The target is a LytTR family transcriptional regulator from Eubacteriales.

Target sequence: MKVDIRIDPACGEPAVTITAPALTDEIKALAARLEGGAALVGWDGARAVPLEEADILRCYGEEKGVRVQTPGGVYDLKERLYELEARLDRHAFARISHSEIVNLRKITALDLSLTGTIRITLAGGTVCYASRRYVKKIKEALGL

Starting nanobody, numbered sequentially along the chain: EVQLVESGGGLVQAGGSLRLSCVASGISIGSFSLAWYRQPPGNERDWVATILNEIALYADSVKGRFTVSRDNAKNTLYLQMNSLEPEDTATYYCWDARYRIWGQGTLVTVSS

Predicted starting complex, target first:
């Protein structure tokens, strides 16, 4: 793979162009990493575990800090929820309450019949509830 | 360029059926959230149906009569509209929630 780096002081934000003879799974994976941003690190005690954004089911806050749920387990995060909201892909992740962010790509069921909330089921069966303040924003994010 | 283009609208008698298509270019509609909205004459756009991941969701006014589906190979979102009523008269829009883009719309007129 050839890499050609061009520096332009007039450029506002860095851009990446991938030129390839075909759109392979390898090229898709590279593009996804470039769009998804830096790897997030989860903590199992003192052990650092690199996390893929695509594996994250939800992030939630408690009095003692922020946790992330993945199919592989629940890890501690050093980031606060507002930092995660800014860092995670804002069109794939949505804040559903003061204390919780969910991955919209991992939703397997929605119940919209409840007054003042939305019941959200994630892959693996985890159930979350959007708080009243966030219901309109979640509907907009989902195209409802 | 990223575009959504609706088609399949037209004039139909009450009780009839139409199938709308929304063809996407410049994006894949695979796992994205895609929606149909409609704008009746002189009114605001109303939500009709959404397909998110493997989930289809419907407004109460169309539930049981309308079906949203997609064909990933054709990069196309569909809205099958059955048992049409004059109140279904509107310009129908396809919307992509991730990129926040609209199609140009296709007019459906249901005559009594």
């Amino acid at each position: 793979m050839k890499v050609d780096i061009r520096i332009d002081p007039a450029c506002g934000e860095p851009a990446v162009t991938i030129t390839a003879p075909a759109l392979t799974d390898e090229i898709k994976a590279l593009a996804a990493r470039l769009e998804g941003g830096a790897a997030l690190v989860g903590w199992d005690g003192a052990r650092a575990v690199p996390l893929e954004e695509a594996d994250i089911l939800r992030c939630y806050g408690e009095e003692k800090g922020v946790r992330v749920q993945t199919p592989g387990g629940v890890y501690d995060l050093k980031e606060r929820l507002y930092e995660l909201e800014a860092r995670l892909d804002r069109h794939a992740f949505a804040r559903i309450s003061h204390s919780e962010i969910v991955n919209l790509r991992k939703i397997t069921a929605l119940d919209l019949s409840l007054t003042g909330t939305i019941r959200i089921t994630l892959a693996g069966g985890t159930v979350c509830y959007a708080s009243r303040r966030y219901v309109k924003k979640i509907k907009e994010a989902l195209g409802l | 360029e990223v575009q959504l283009v609706e088609s399949g609208g037209g004039l139909v008698q009450a009780g009839g059926s139409l199938r709308l298509s929304c063809v996407a270019s410049g994006i894949s509609i695979g796992s994205f959230s895609l929606a149909w909205y409609r704008q009746p004459p002189g009114n605001e756009r109303d939500w009709v149906a959404t397909i998110l991941n493997e989930i289809a969701l419907y407004a109460d006014s169309v539930k049981g009569r309308f079906t949203v589906s997609r064909d990933n190979a054709k990069n196309t979102l569909y809205l099958q509209m059955n048992s049409l009523e004059p109140e279904d008269t509107a310009t129908y829009y396809c919307w992509d929630a991730r990129y926040r883009i609209w199609g140009q719309g296709t007019l459906v007129t249901v005559s009594s």

All structures and binding changes here are computed predictions, not measurements.

The first variant gives the binder tryptophan in place of Ser31 and tyrosine in place of Leu57, with an unfavorable predicted effect on binding. Trp31, in CDR1, reaches target Arg105. Tyr57, in CDR2, keeps leucine's contact with target Leu144, adds Leu110 and Leu112, and hydrogen-bonds to the Leu110 backbone. These gains do not explain the loss. The starting design remains the parent, which only an improvement replaces.

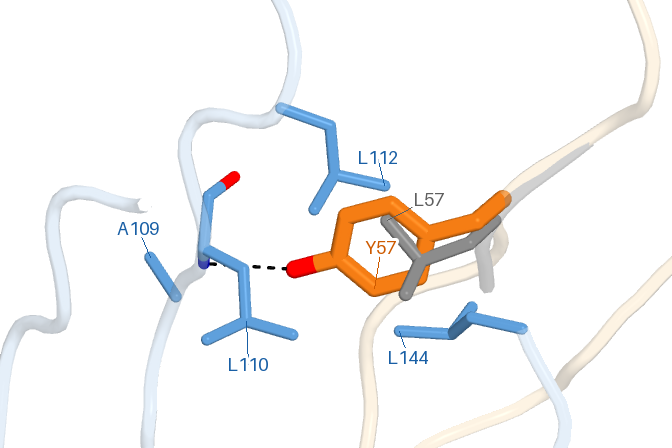
Tyrosine (orange) in place of Leu57 (gray), with target Ala109, Leu110, Leu112 and Leu144 (blue). Dashes in these pictures mark polar contacts in a single prediction; the text counts only contacts that most of the models share.

With serine in place of Ala35 and methionine in place of Leu57, the binder is predicted to hold about as tightly as the parent. Ser35 turns a glancing contact with target Gly143 into a backbone hydrogen bond, and flexible Met57 spans target Leu110 and Leu144. Binder Trp95 loses Gly143, perhaps offsetting these gains.

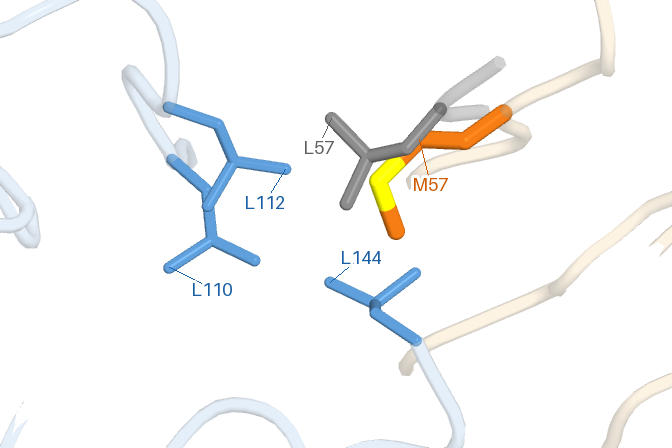
Methionine in place of Leu57, with target Leu110, Leu112 and Leu144.

Lysine in place of Arg98, with tyrosine in place of Arg100, destabilizes the modelled complex. Both sit in CDR3. Tyr100 leans more fully on target His91, but Lys98 retains only the backbone hydrogen bond to that residue. Like arginine, it also holds a positive charge near target Arg105, so any repulsion probably persists.

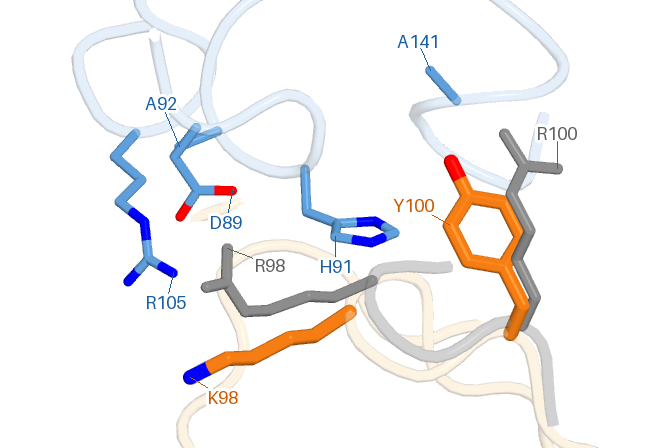
Lysine and tyrosine in place of Arg98 and Arg100, with target Asp89, His91 and Arg105.

Isoleucine in place of Phe32 and tyrosine in place of Arg98 are predicted to favor binding. Phe32 met only target Arg105, whereas Ile32 also fits against Ala92 and Leu104. Tyr98 preserves the His91 contacts, adds packing and a hydrogen bond with target Asp89, and removes the like charge near Arg105. Binder Tyr37 also gains target Gly143. Either mutation could contribute, and both enter the new parent.

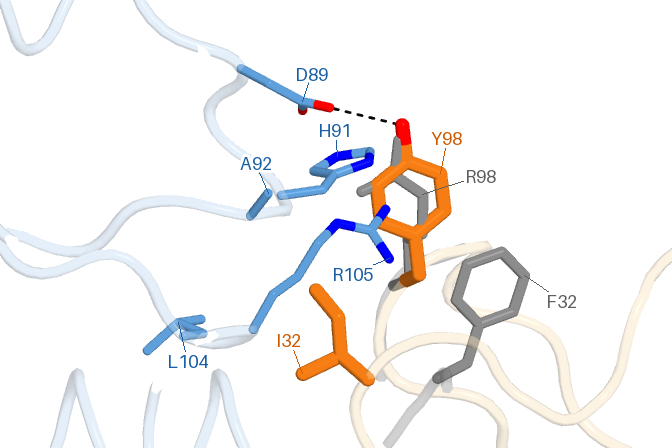
Isoleucine and tyrosine in place of Phe32 and Arg98, with target Asp89, His91, Ala92, Leu104 and Arg105.

Glutamate in place of both Asn53 and Arg100 gives a much looser predicted binder. This variant cannot be placed reliably, so its contacts are unknown. In the parent, Arg100 rests on target His91, while Asn53 hydrogen-bonds to the backbone of target Leu104 and Ile107. Glutamate lacks asparagine's side-chain hydrogen-bond donor, one plausible cost.

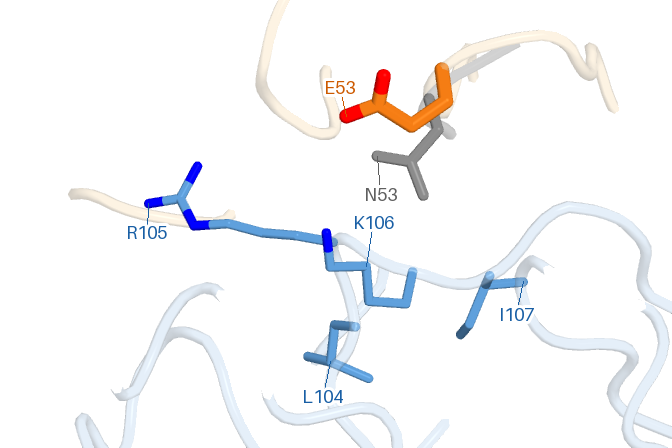
Glutamate in place of Asn53, laid onto the parent's pose, with target Leu104, Arg105, Lys106 and Ile107.

Valine in place of Ile55, with tryptophan in place of Arg100, strongly destabilizes the predicted complex. Ile55 covers target strand residues Thr108 and Ala109 and neighboring Ile107, but the shorter valine reaches only Thr108. Trp100 merely grazes target His91. Both sites lose packing, so either could be responsible.

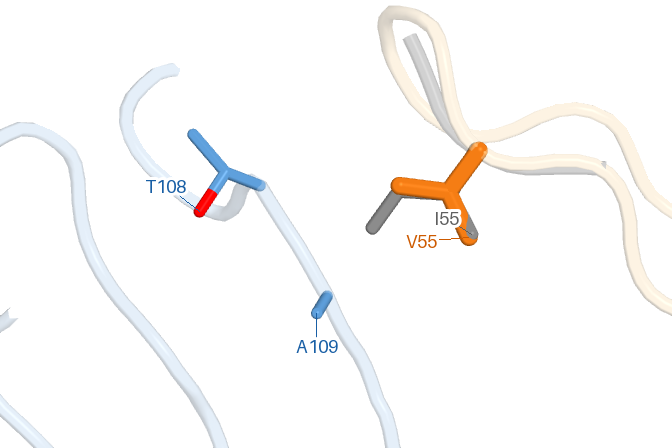
Valine in place of Ile55, the parent laid onto the new pose, with target Thr108 and Ala109.

For tyrosine in place of Leu57 and leucine in place of Tyr98, the computed effect is unfavorable. Tyr57 again hydrogen-bonds to the backbone of target Leu110, while binder Ile55 loses target Ala109. Leu98 still touches target His91, but its hydrogen bond there is gone, as are all contacts with Asp89. Leucine has no hydroxyl to offer that carboxylate.

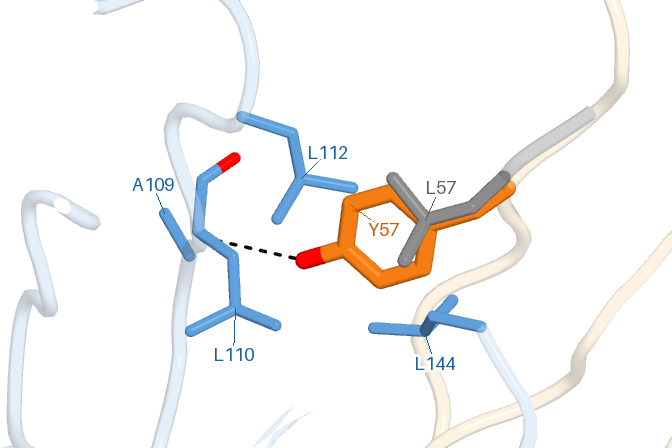
Tyrosine in place of Leu57, with target Ala109, Leu110, Leu112 and Leu144.

With serine in place of Trp95 and threonine in place of Tyr98, the binder is expected to hold more loosely than the parent. Small Ser95 gives up tryptophan's contact with target Gly143, which binder Tyr37 also loses. Thr98 keeps the target His91 contacts but not Asp89, suggesting that a hydroxyl needs enough reach.

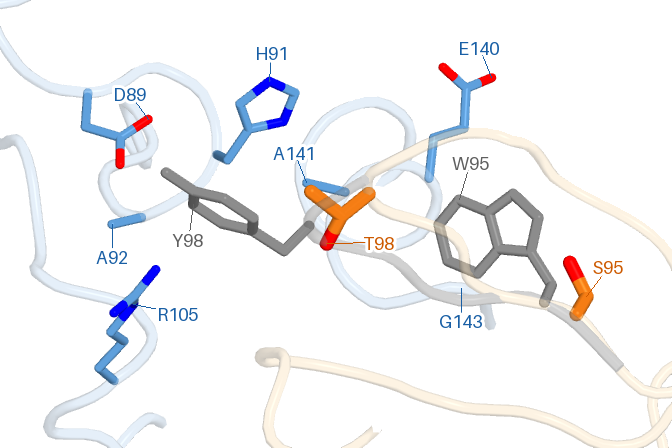
Serine and threonine in place of Trp95 and Tyr98, with target Asp89, His91 and Gly143.

Phenylalanine in place of Ile32 and glutamine in place of Leu34 leave the modelled complex about as stable. Phe32 trades target Ala92 for Leu142, which binder Ser33 stops packing against. Neither residue at 34 makes lasting contact. Position 32 seems to accept either hydrophobic side chain, hinting that Tyr98 supplied much of the earlier gain.

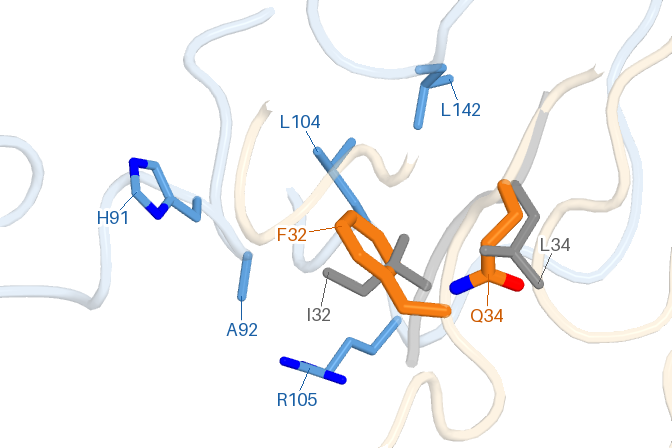
Phenylalanine and glutamine in place of Ile32 and Leu34, with target Ala92, Leu104, Arg105 and Leu142.

Glutamine in place of Ala35, with tyrosine in place of Trp95, is predicted to be highly unfavorable. No dependable binding arrangement emerges. Both original residues face target Gly143, so a longer side chain at 35 might crowd it, or the smaller ring at 95 might cover it poorly.

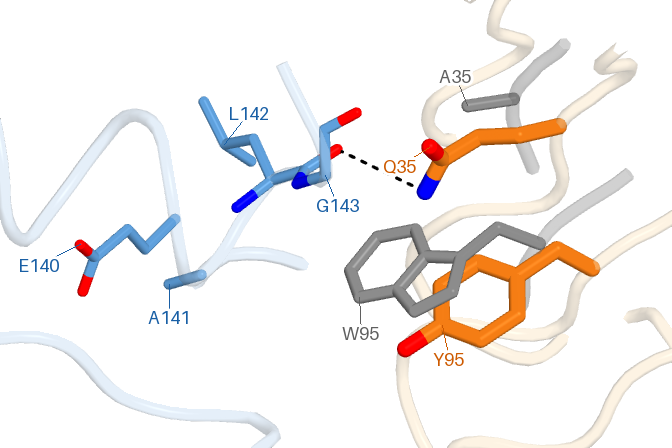
Glutamine and tyrosine in place of Ala35 and Trp95, with target Glu140, Ala141, Leu142 and Gly143.

Threonine in place of Ser28 and glutamine in place of Leu34 yield a tighter predicted binder. Neither position steadily touches the target before or after, although binder Trp95 gains target Leu142. The effect may be indirect, through the shape of CDR1. Gln34 brought no gain alongside Phe32, but neither mutation is tested alone. Both are carried into the parent.

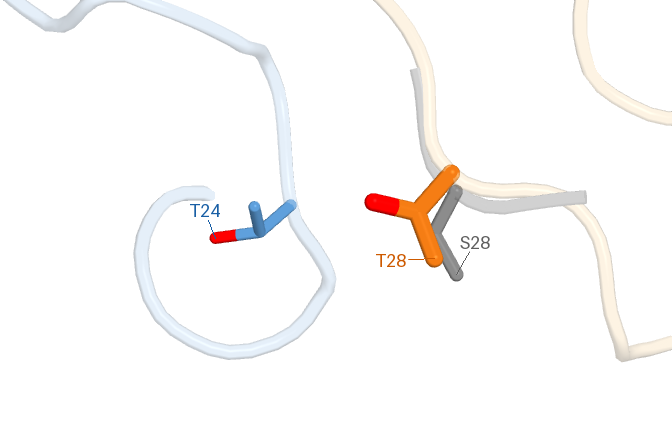
Threonine in place of Ser28, the previous parent laid onto the new pose, with target Thr24.

Threonine in place of Ile32, with tryptophan in place of Tyr98, greatly destabilizes the computed complex. Smaller, polar Thr32 abandons target Ala92, Leu104 and Arg105 and only brushes His91. Trp98 lies against target Arg90 and His91 without tyrosine's hydrogen bonds. The parent's hydrogen bond from Ser31 to target Arg105 also disappears, as does Leu52's contact with target Leu110.

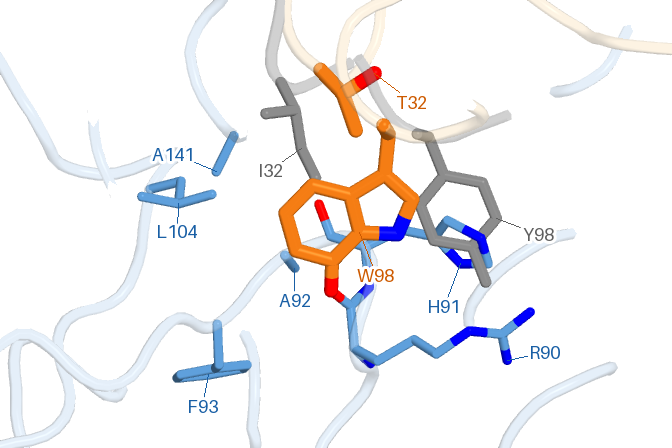
Threonine and tryptophan in place of Ile32 and Tyr98, the parent laid onto the new pose, with target Arg90, His91, Ala92 and Leu104.

Isoleucine in place of Ala35 and leucine in place of Tyr98 have a strongly unfavorable predicted effect. Leu98 again forfeits target Asp89, and binder Ser31 loses target Arg105. Ile35 presses on target Gly143, whose backbone gains a hydrogen bond from binder Tyr37 but loses those from Trp47 and Thr50. Bulk at 35 may disturb this network.

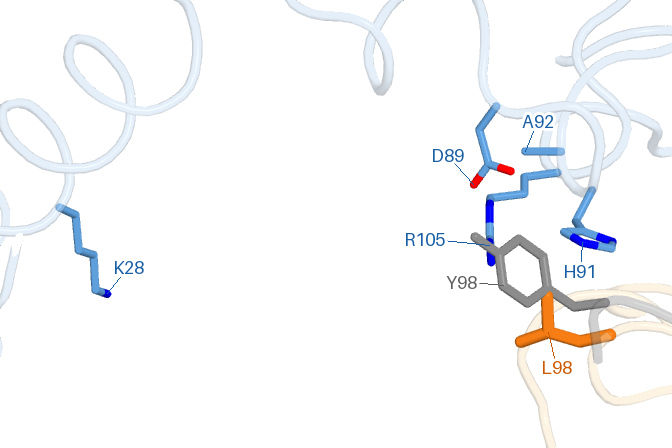
Leucine in place of Tyr98, with target Asp89, His91, Ala92 and Arg105.

With histidine in place of Ser31 and glutamine in place of Leu52, the modelled binder is far looser than the parent. His31 touches target Arg105 without serine's hydrogen bond. Gln52 exchanges hydrophobic contacts with target Ile107, Leu110 and Leu142 for a hydrogen bond to the Leu104 backbone, while binder Asn53 loses Leu104 and Arg105. A polar amide probably suits this greasy patch poorly.

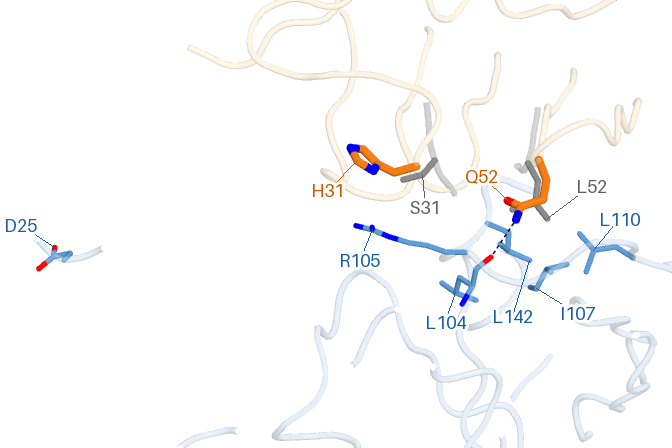
Histidine and glutamine in place of Ser31 and Leu52, with target Leu104, Arg105, Ile107, Leu110 and Leu142.

Tyrosine in place of Ile32, with aspartate in place of Arg100, sharply destabilizes the predicted complex. Tyr32 keeps target Leu104 and Arg105 and hydrogen-bonds to the His91 backbone, but loses Ala92. Asp100 drops arginine's faint contact with His91, and binder Ser31 loses its bond to Arg105.

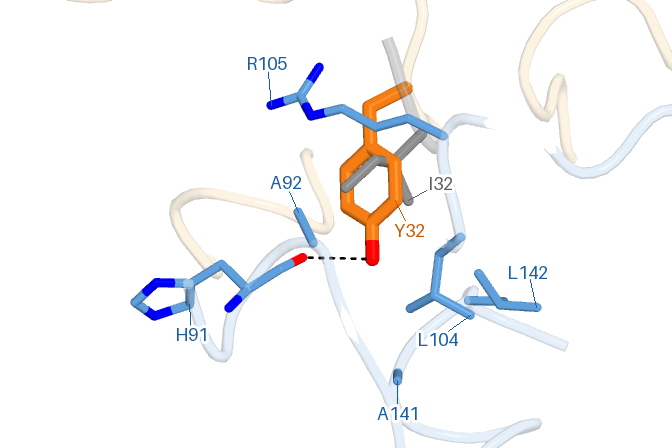
Tyrosine in place of Ile32, with target His91, Ala92, Leu104 and Arg105.

Tyrosine in place of Ile32, now with glutamine in place of Arg100, is also computed to be very unfavorable. The contacts change in the same way, so aspartate's negative charge is unlikely to be the whole explanation. Since phenylalanine was tolerated at 32, tyrosine's hydroxyl may be costly, though losing Arg100 could matter as much.

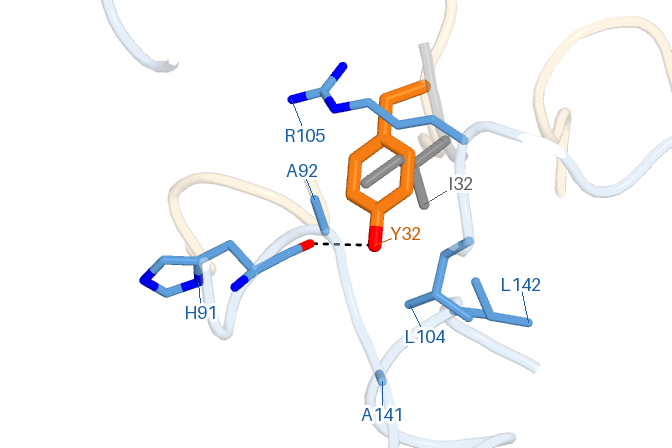
Tyrosine in place of Ile32 in the Gln100 variant, with target His91, Ala92, Leu104 and Arg105.

Serine in place of Thr50 and phenylalanine in place of Ile55 give a looser predicted binder. Ser50 keeps the hydrogen bond to target Gly143 but, lacking a methyl group, loses Leu144. Phe55 adds target Leu110 to isoleucine's contacts, while binder Leu52 loses target Ile107. The larger ring may disturb its neighbor, and a new bond from binder Tyr37 to Gly143 does not compensate.

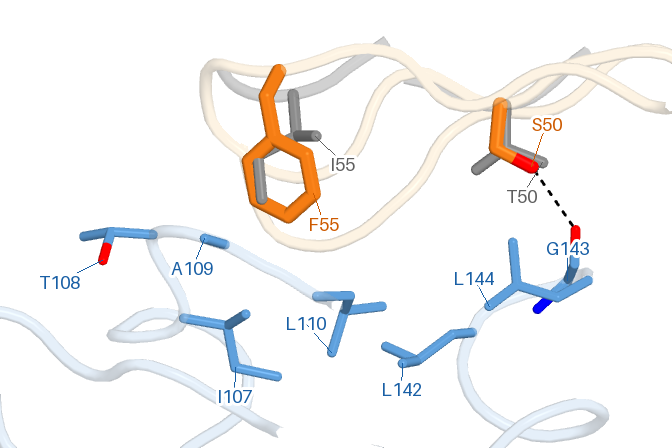
Serine and phenylalanine in place of Thr50 and Ile55, with target Ile107, Leu110, Gly143 and Leu144.

Tyrosine in place of Thr28 and threonine in place of Ala35 leave the modelled complex essentially as stable. Position 28 still makes no lasting contact. Thr35 and binder Tyr37 gain hydrogen bonds to the target Gly143 backbone while Trp47 loses its own, apparently an even exchange.

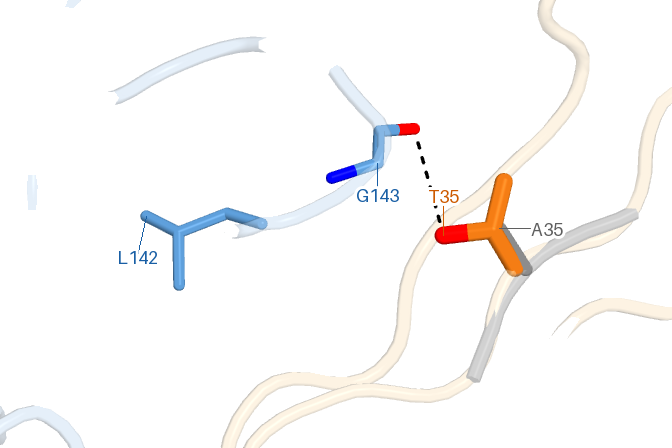
Threonine in place of Ala35, with target Leu142 and Gly143.

The best design overall carries Thr28, Ile32, Gln34 and Tyr98. Its interface is confidently modelled, and it is predicted to bind far better than the start.

Final sequence: EVQLVESGGGLVQAGGSLRLSCVASGITIGSISQAWYRQPPGNERDWVATILNEIALYADSVKGRFTVSRDNAKNTLYLQMNSLEPEDTATYYCWDAYYRIWGQGTLVTVSS

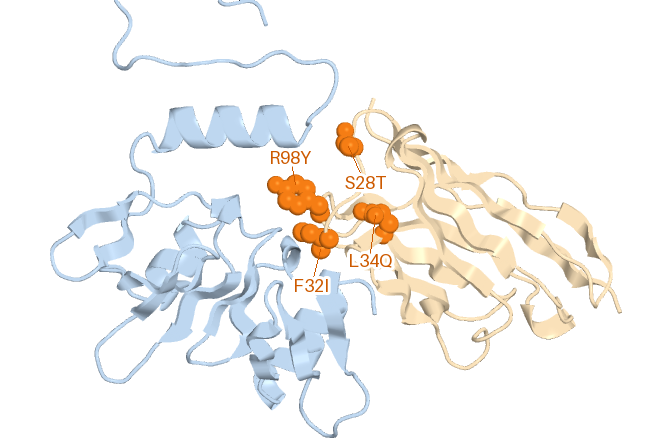
The final complex, target pale blue and binder pale orange, with side chains changed from the start as orange spheres.

The predictions favor a binder that pairs hydrogen bonds to the target's backbone with fitted hydrophobic contacts. At the target's end, Leu142 to Leu144, binder Ser33, Trp47 and Thr50 supply the bonds, while Tyr37, Leu57 and Trp95 add packing. Position 35 is best kept small, as alanine, serine or threonine. Along target Leu104 to Leu110, the preferred set is hydrophobic Leu52 and Ile55, hydrogen-bonding Asn53 and Ser31, and isoleucine or phenylalanine at 32. Target Asp89 and His91 appear best served by tyrosine at 98, which is uncharged, long and able to hydrogen-bond.

The predictions argue against polar residues at 32 or 52, bulk at 31 or 35, tyrosine at 57, resizing 55 and shrinking 95. Every variant replacing Arg100 also fares worse, despite its light contact. Because all mutations come in pairs, these preferences remain inferences.